Side chain changes in a minibinder against a Conyzicola Aha1-like domain

The starting design is a 65-residue minibinder with two helices and a connecting loop, lying across the strands of its target, the Activator of Hsp90 ATPase homologue 1/2-like C-terminal domain-containing protein from Conyzicola. The structures are computed, and each mutation's effect is inferred from how a prediction model rates the interface, so nothing here is measured.

Target sequence: MADIEDGAVVDEEHYSVSRTVHVRTPRGRVWDAITTADGIARWFGDTASLDEARVGASGSLGWEDFGDYAFVVTAVVDGFLFEFRWAKDPGVDVREDNATSVRFVLADAVDGTILTVVESGFDLLAGDDAARRELLHGNREGWNLELDELVRTLES

Starting binder: MSRKEEIIRELERQIDIISSAYQPILNDDSGAGEQLTEEEREAVKESWEKEVKELKDEIAEVRKQ

Here is the predicted structure of the unmutated complex.
């Protein structure tokens, strides 16, 4: 059924959305898919830029119809955790009131990798609370679609 | 702060941040962790323990330099 939920969970109290997927692919390949421009562009946007997965590095995610969205890397634990602040408007730099935080966490599984994504900080966005919550729920659907694409891409 | 001390501080920060990320996945009250089987939950715990050990070993190695 088109209305059956596929996994992303909204936490209304803490203004976050999370999803955990199992990818039947070694952790190193999942890591490359989320930390390199070429890897990111296969599942998360039409284009991507990022020279290096390093704290303080700047990147962008581009969609042909909507433009380029800046991000700034805020945490890296090589092979296990990648985190960035992601602007919610195109064509502007990341600020404290226009960006959410996205965290990817990887773990080995018996036959692949467990990947958890958490996007948080919707309560820090400019605007009223209704707008923040609307974006939070909209991004739930976005994470369902994008992470399904990541799994499909890496599992061939 | 010396280069050595900066490296150790960064490694300690990495231990803290991965622990803050893994703990909610392993807790029963985490939405992210509720989708895991017991086998998968154990695998996540082992990955956490392994990476923390590797980071601690790296700190120890840096201190020897």
């Amino acid at each position: 059924m088109a209305d059956i939920e596929d996994g992303a969970v909204v936490d209304e109290e803490h203004y976050s959305v999370s999803r955990t997927v199992h990818v039947r692919t070694p952790r190193g390949r999942v890591w490359d898919a989320i930390t390199t421009a070429d890897g990111i562009a296969r599942w998360f946007g039409d284009t991507a830029s990022l020279d290096e997965a390093r704290v303080g590095a700047s990147g962008s995610l581009g969609w042909e119809d909507f433009g380029d969205y800046a991000f700034v890397v805020t945490a890296v634990v090589d092979g296990f955790l990648f985190e960035f602040r992601w602007a919610k408007d195109p064509g502007v730099d990341v600020r404290e009131d226009n960006a959410t935080s996205v965290r990817f966490v990887l773990a080995d599984a018996v036959d692949g990798t467990i990947l958890t994504v958490v996007e948080s900080g919707f309560d820090l966005l400019a605007g009223d609370d209704a707008a923040r919550r609307e974006l939070l729920h909209g991004n739930r659907e976005g994470w369902n679609l994008e992470l399904d694409e990541l799994v499909r891409t890496l599992e061939s | 702060m010396s280069r050595k001390e900066e490296i150790i501080r960064e490694l300690e920060r990495q231990i803290d941040i991965i622990s803050s990320a893994y703990q909610p996945i392993l807790n029963d009250d985490s939405g992210a962790g509720e989708q895991l089987t017991e086998e998968e939950r154990e695998a996540v715990k082992e990955s956490w323990e392994k990476e923390v050990k590797e980071l601690k070993d790296e700190i120890a190695e840096v201190r020897k330099q």

The first helix lays Ile17, Ile18, Ala21, Tyr22 and Ile25 over the target's Val77, Leu81, Val105 and Thr116. The loop sits against target Thr20, and the second helix covers target Ile114, Ala107 and Phe80. Each mutant is built on the running best and compared with it, and mutations are always in the binder.

The first mutant has isoleucine in place of Leu36 and leucine in place of Glu40, and it ranks far worse. Both original residues rest on target Ile114, with Leu36 also touching target Thr20. Isoleucine branches closer to the backbone than leucine and may fit poorly here, but the model finds no reliable pose to check that against.

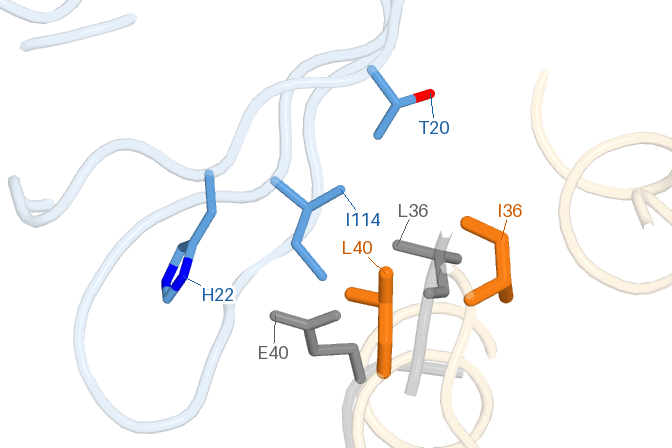
Leu36Ile and Glu40Leu, laid onto the starting pose near target Thr20, His22 and Ile114, with old side chains gray, new ones orange and target residues blue. These views use one predicted model apiece and draw its polar contacts as dashes; some don't hold up in repeat predictions, and the text doesn't count them.

With valine in place of Ala21 and phenylalanine in place of Ala32, predicted affinity is much lower. Ala21 lies against target Val105, and the backbone of Ala32 hydrogen bonds to target Thr20. Either larger side chain could crowd a close approach, though the mutant's placement is too uncertain to tell.

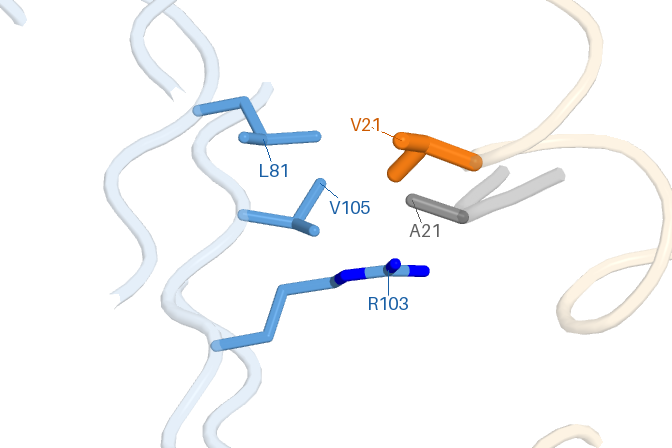
Ala21Val beside target Leu81, Arg103 and Val105.

Threonine in place of Ile25, together with arginine in place of Glu40, is predicted to impair binding severely. The originals pack against target Thr116 and Ile114, respectively. Threonine offers less hydrophobic surface and arginine reverses a charge, but with no convincing complex these remain only possible causes.

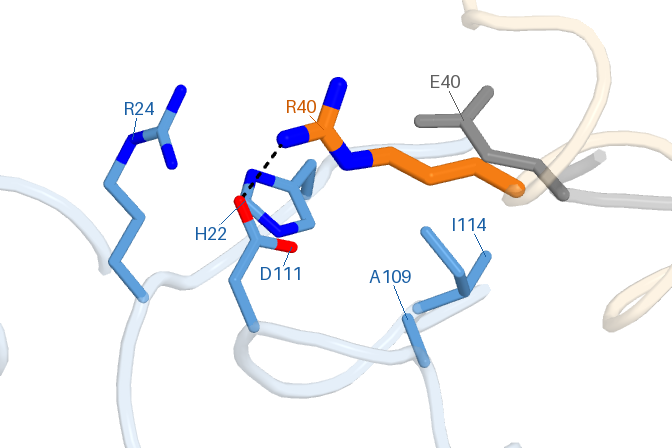
Glu40Arg with target His22, Arg24, Ala109, Asp111 and Ile114.

Methionine in place of Leu36 and tyrosine in place of Glu51 leave predicted affinity about the same. Met36 keeps the contact with target Thr20 but gives up Ile114, while Tyr51 covers target Val77 and Phe80 as glutamate does. Elsewhere Gln35 gains packing and Ser20 loses its hydrogen bond to target Arg103, so the changes may cancel. The starting design remains the running best.

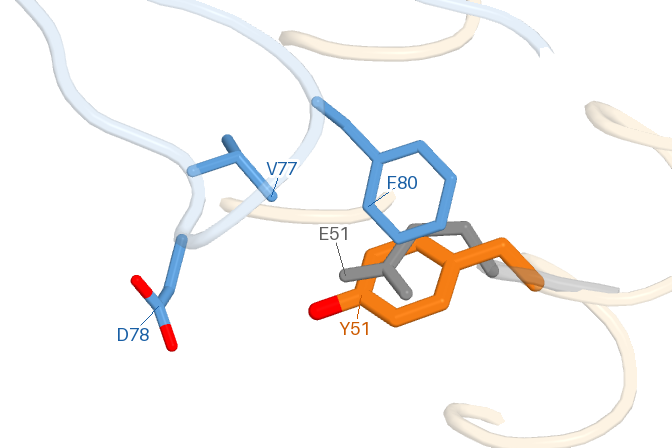
Glu51Tyr next to target Val77, Asp78 and Phe80.

Next come lysine in place of Ile18 and aspartate in place of Glu40, which rank much worse. Asp40 still touches target Ile114 and adds a hydrogen bond to target His22. Lys18, however, leaves target Val77 for Phe80, and the first helix rearranges its contacts, with Ile17 losing target Leu81. A charge on this hydrophobic face may be displacing the helix.

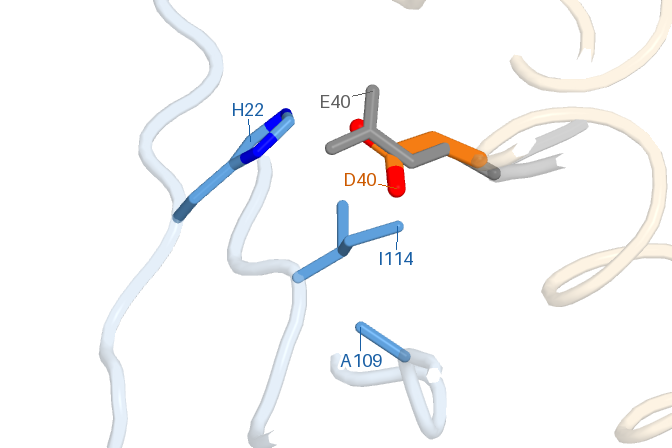
Glu40Asp near target His22, Ala109 and Ile114.

Putting isoleucine in place of both Ala21 and Leu36 lowers predicted affinity sharply. No dependable pose shows what becomes of their contacts with target Val105, Thr20 and Ile114. Both positions have now received a beta-branched side chain in two poor mutants, which casts suspicion on each without separating them.

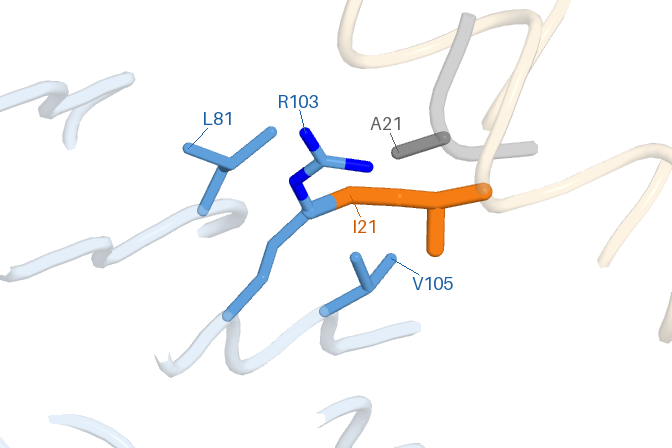
Ala21Ile among target Leu81, Arg103 and Val105.

Glutamate in place of Tyr22 with glycine in place of Glu40 also ranks far worse. Tyr22 packs on target Val105 and hydrogen bonds to the backbone of target Leu106. The mutant trades that ring for a charge and removes a side chain from over target Ile114, while glycine tends to weaken helices. Any of these could explain why it has no settled position on the target.

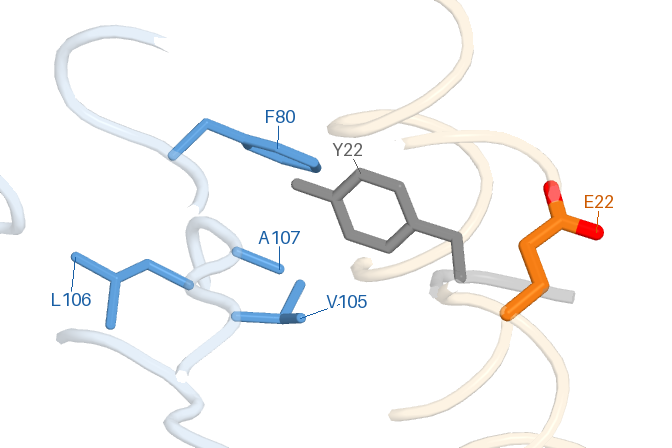
Tyr22Glu facing target Phe80, Val105, Leu106 and Ala107.

With glutamate in place of Ser20 and phenylalanine in place of Tyr22, predicted affinity is higher. Phe22 loses the hydroxyl and its hydrogen bond but packs on both Val105 and Ala107 of the target, a patch that plausibly suits a plain hydrocarbon ring. Glu20 only grazes target Arg103, where serine makes a hydrogen bond, although the opposite charges may help. Gln35 also gains a hydrogen bond to the backbone of target Thr20. Both mutations go forward in the new running best.

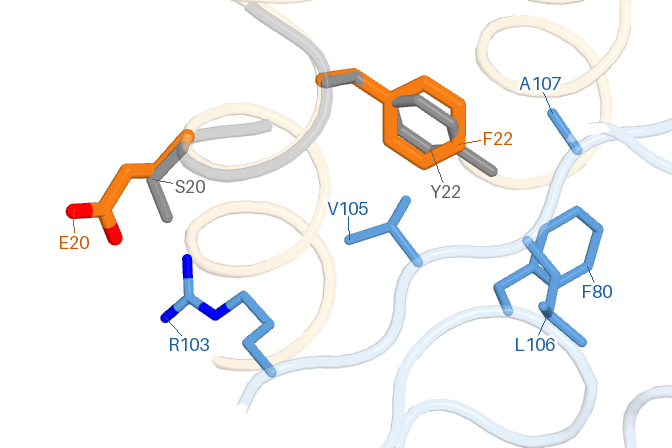
Tyr22Phe and Ser20Glu with target Phe80, Arg103, Val105, Leu106 and Ala107.

Tyrosine in place of Ile17 and threonine in place of Glu39 are predicted to impair binding. The ring at 17 sits on target Ala75 and Val77 instead of Leu81, and Thr39 loses glutamate's contact with target Val110. The new packing apparently does not make up for what is lost.

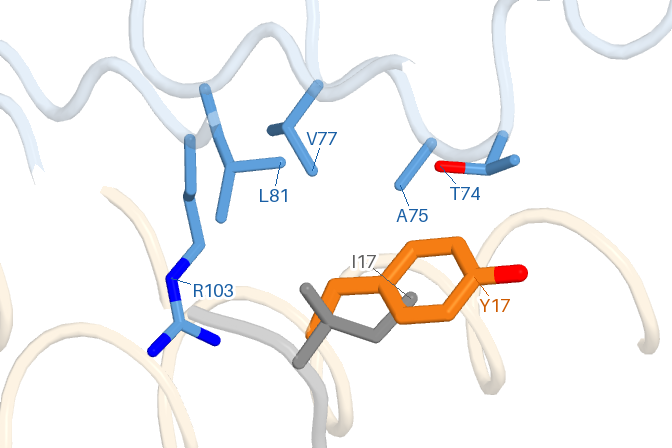
Ile17Tyr near target Thr74, Ala75, Val77, Leu81 and Arg103.

The mutant with tryptophan in place of Ile18 and threonine in place of Glu40 ranks far below the running best. Ile18 fits against target Val77 and Leu81, where an indole may be too bulky, and threonine is a poor helix former to put over target Ile114. The model cannot place this binder with any certainty, so either could be responsible.

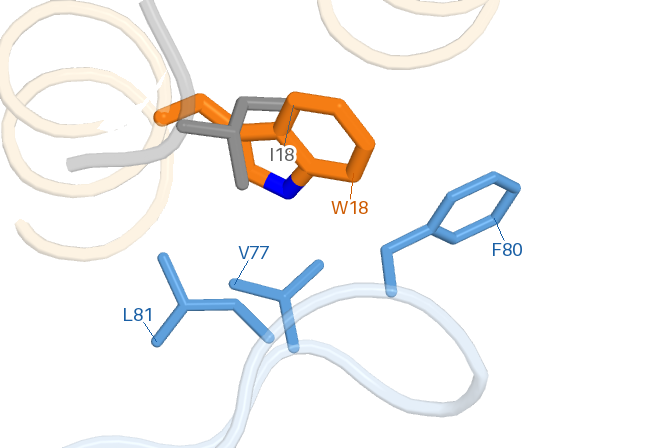
Ile18Trp against target Val77, Phe80 and Leu81.

Restoring serine in place of Glu20, along with valine in place of Gln35, gives lower predicted affinity. Like glutamate, Ser20 only brushes target Arg103. Val35 still packs on target Thr20 but has no amide to hydrogen bond with its backbone. The cost could come from that bond or from the missing negative charge.

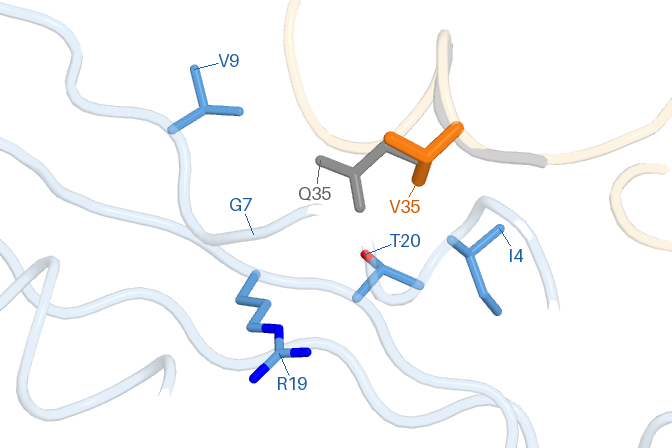
Gln35Val with target Ile4, Gly7, Val9, Arg19 and Thr20.

Histidine in place of Phe22 and proline in place of Ala43 rank worse. The smaller, more polar ring keeps target Val105 but loses Ala107, which fits a preference for hydrophobic coverage there. Pro43, like alanine, hardly meets the target loop around Ala109, but it may disturb the binder's second helix.

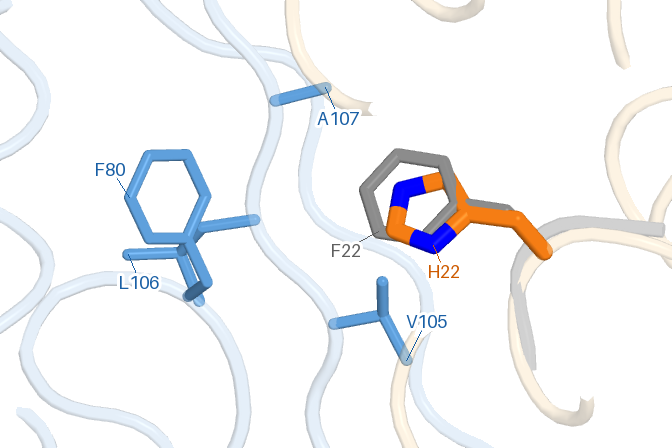
Phe22His beside target Phe80, Val105, Leu106 and Ala107.

Predicted affinity is far lower with phenylalanine in place of Ala21 and aspartate in place of Glu40. In the running best, Ala21 nestles against target Arg103 and Glu40 against target Ile114. The mutant yields no trustworthy pose. Lack of room at 21 would fit the valine and isoleucine results, though Asp40 has also appeared in a poor mutant before.

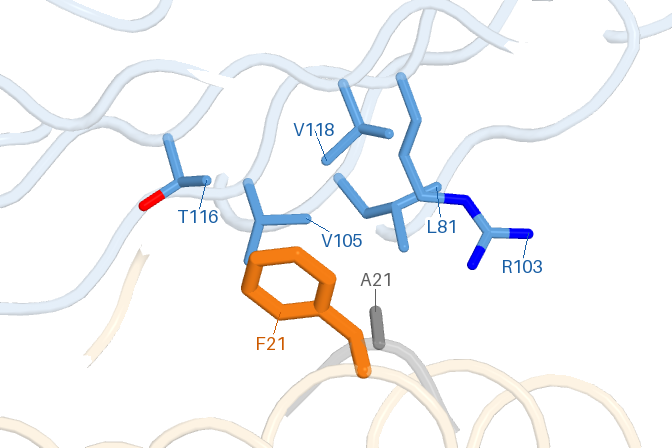
Ala21Phe with target Leu81, Arg103, Val105, Thr116 and Val118.

Arginine in place of Gln14 plus methionine in place of Glu20 is predicted to impair binding. Arg14 packs on target Val77 just as glutamine does, and Met20 loses the faint contact with target Arg103. Such small contact changes explain little. Both mutations make the binder more positive, which could be unfavorable near that arginine.

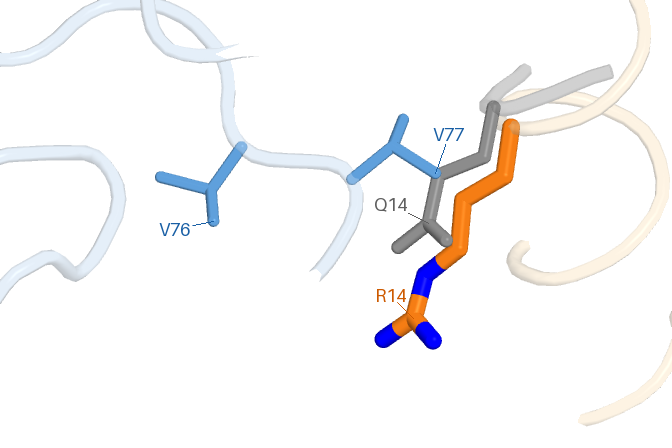
Gln14Arg by target Val76 and Val77.

Phenylalanine in place of Val44 and asparagine in place of Ser47 rank much worse. Asn47 preserves serine's hydrogen bond to the backbone of target Asp108, and Phe44 adds target Val105 and Leu106 to valine's Ala107 and Ile114. Its neighbors lose out, however: Phe22 comes off target Ala107, Ile25 off Thr116 and Leu36 off Ile114. The ring seems to act as a wedge, gaining contacts at the expense of the surrounding fit.

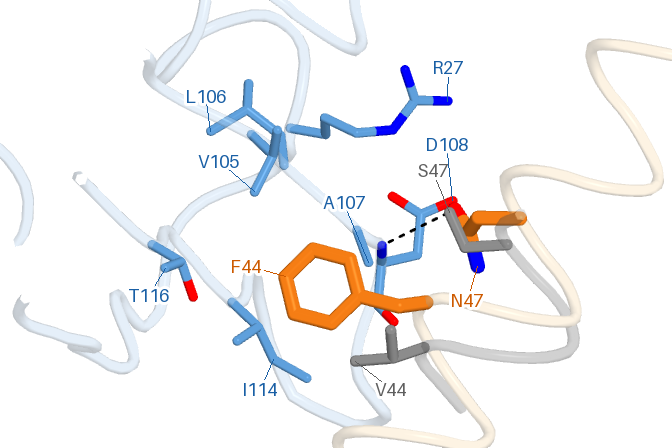
Val44Phe and Ser47Asn with target Arg27, Val105, Leu106, Ala107, Asp108, Ile114 and Thr116.

With tyrosine in place of Ala21 and asparagine in place of Gln35, the prediction is for much weaker binding. The shorter amide might not reach target Thr20, and tyrosine is another large residue where alanine meets target Arg103. Again no clear pose emerges, as with every enlargement of Ala21, although each came with a second mutation.

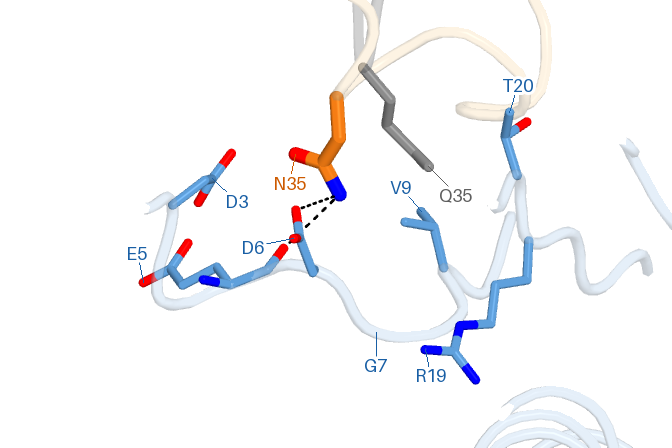
Gln35Asn near target Asp3, Glu5, Asp6, Gly7, Val9, Arg19 and Thr20.

Proline in place of Ala32 and leucine in place of Glu40 are predicted to improve binding. Ala32 only skims the target in the running best, whereas Pro32 packs on target Thr116 and makes a backbone hydrogen bond to target Thr20, perhaps by steadying the loop. Leu40 gives target Ile114 a fully hydrophobic partner. Ala43 now packs on target Ala109, though Gln35 loses its bond to the Thr20 backbone. Both mutations join the running best. Leu40 was also in the very first mutant, so Ile36 looks the likelier cause of that result, with the caveat that the backgrounds differ.

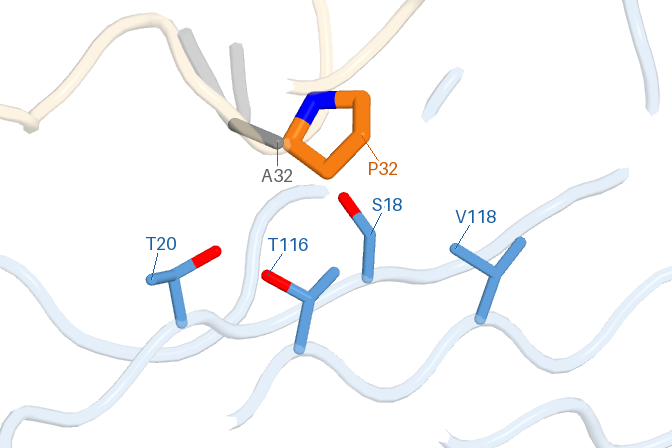
Ala32Pro with target Ser18, Thr20, Thr116 and Val118.

Glycine in place of Gln23 and asparagine in place of Glu51 give lower predicted affinity. Position 23 has no lasting contact in either form, Asn51 still touches target Phe80, and Glu20 even gains a salt bridge to target Arg103. The contacts do not account for the drop. Both new residues are poorer helix formers, which may matter.

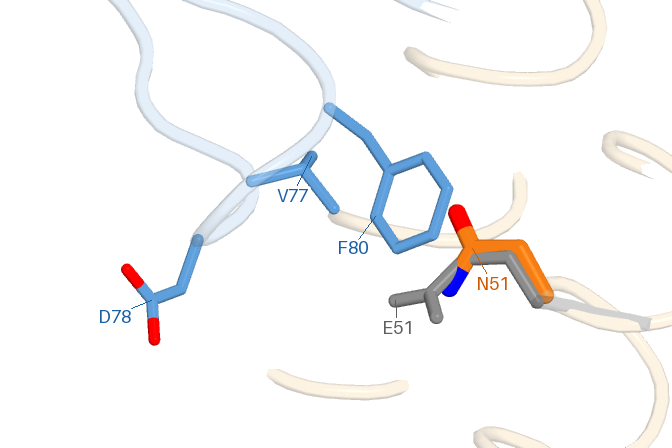
Glu51Asn alongside target Val77, Asp78 and Phe80.

The best design overall carries Glu20, Phe22, Pro32 and Leu40. It ranks far better than the start, and its interface is predicted with confidence.

Final binder: MSRKEEIIRELERQIDIISEAFQPILNDDSGPGEQLTEELREAVKESWEKEVKELKDEIAEVRKQ

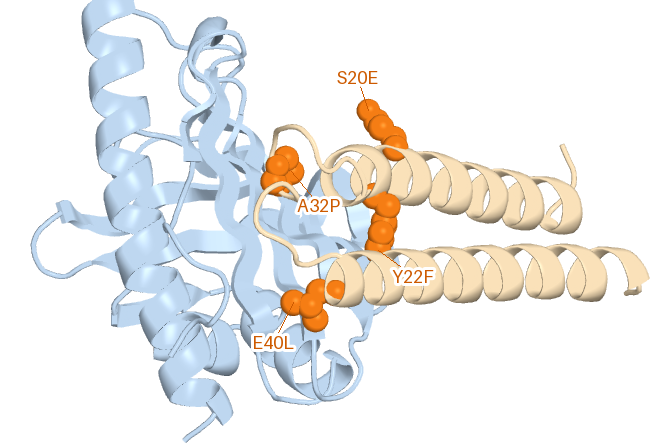
The whole final complex, with the target pale blue, the binder pale orange and side chains that differ from the start as orange spheres.

The predictions favor a snug, mostly hydrophobic face against this target's strands. On the first helix, that means isoleucines at 17 and 18 over target Leu81 and Val77, phenylalanine at 22 over Val105 and Ala107, and Ile25 over Val105 and Thr116. Position 21 appears to need something as small as alanine, and a negative charge at 20 may suit target Arg103. In the loop, the favored residues are proline at 32 and leucine at 36 against target Thr20, with glutamine at 35 able to hydrogen bond to the target backbone. On the second helix, Leu40 and the compact Val44 cover target Ile114, Ser47 bonds to the backbone of target Asp108, and Glu51 rests on target Phe80.

The changes to avoid, by these predictions, are extra bulk at 18, 21 or 44, charged or more polar side chains at 18, 22 or 25, isoleucine at 36, and probably glycine or proline within the helices. Since every mutant carries two mutations, these preferences are inferred from patterns, and none is established on its own.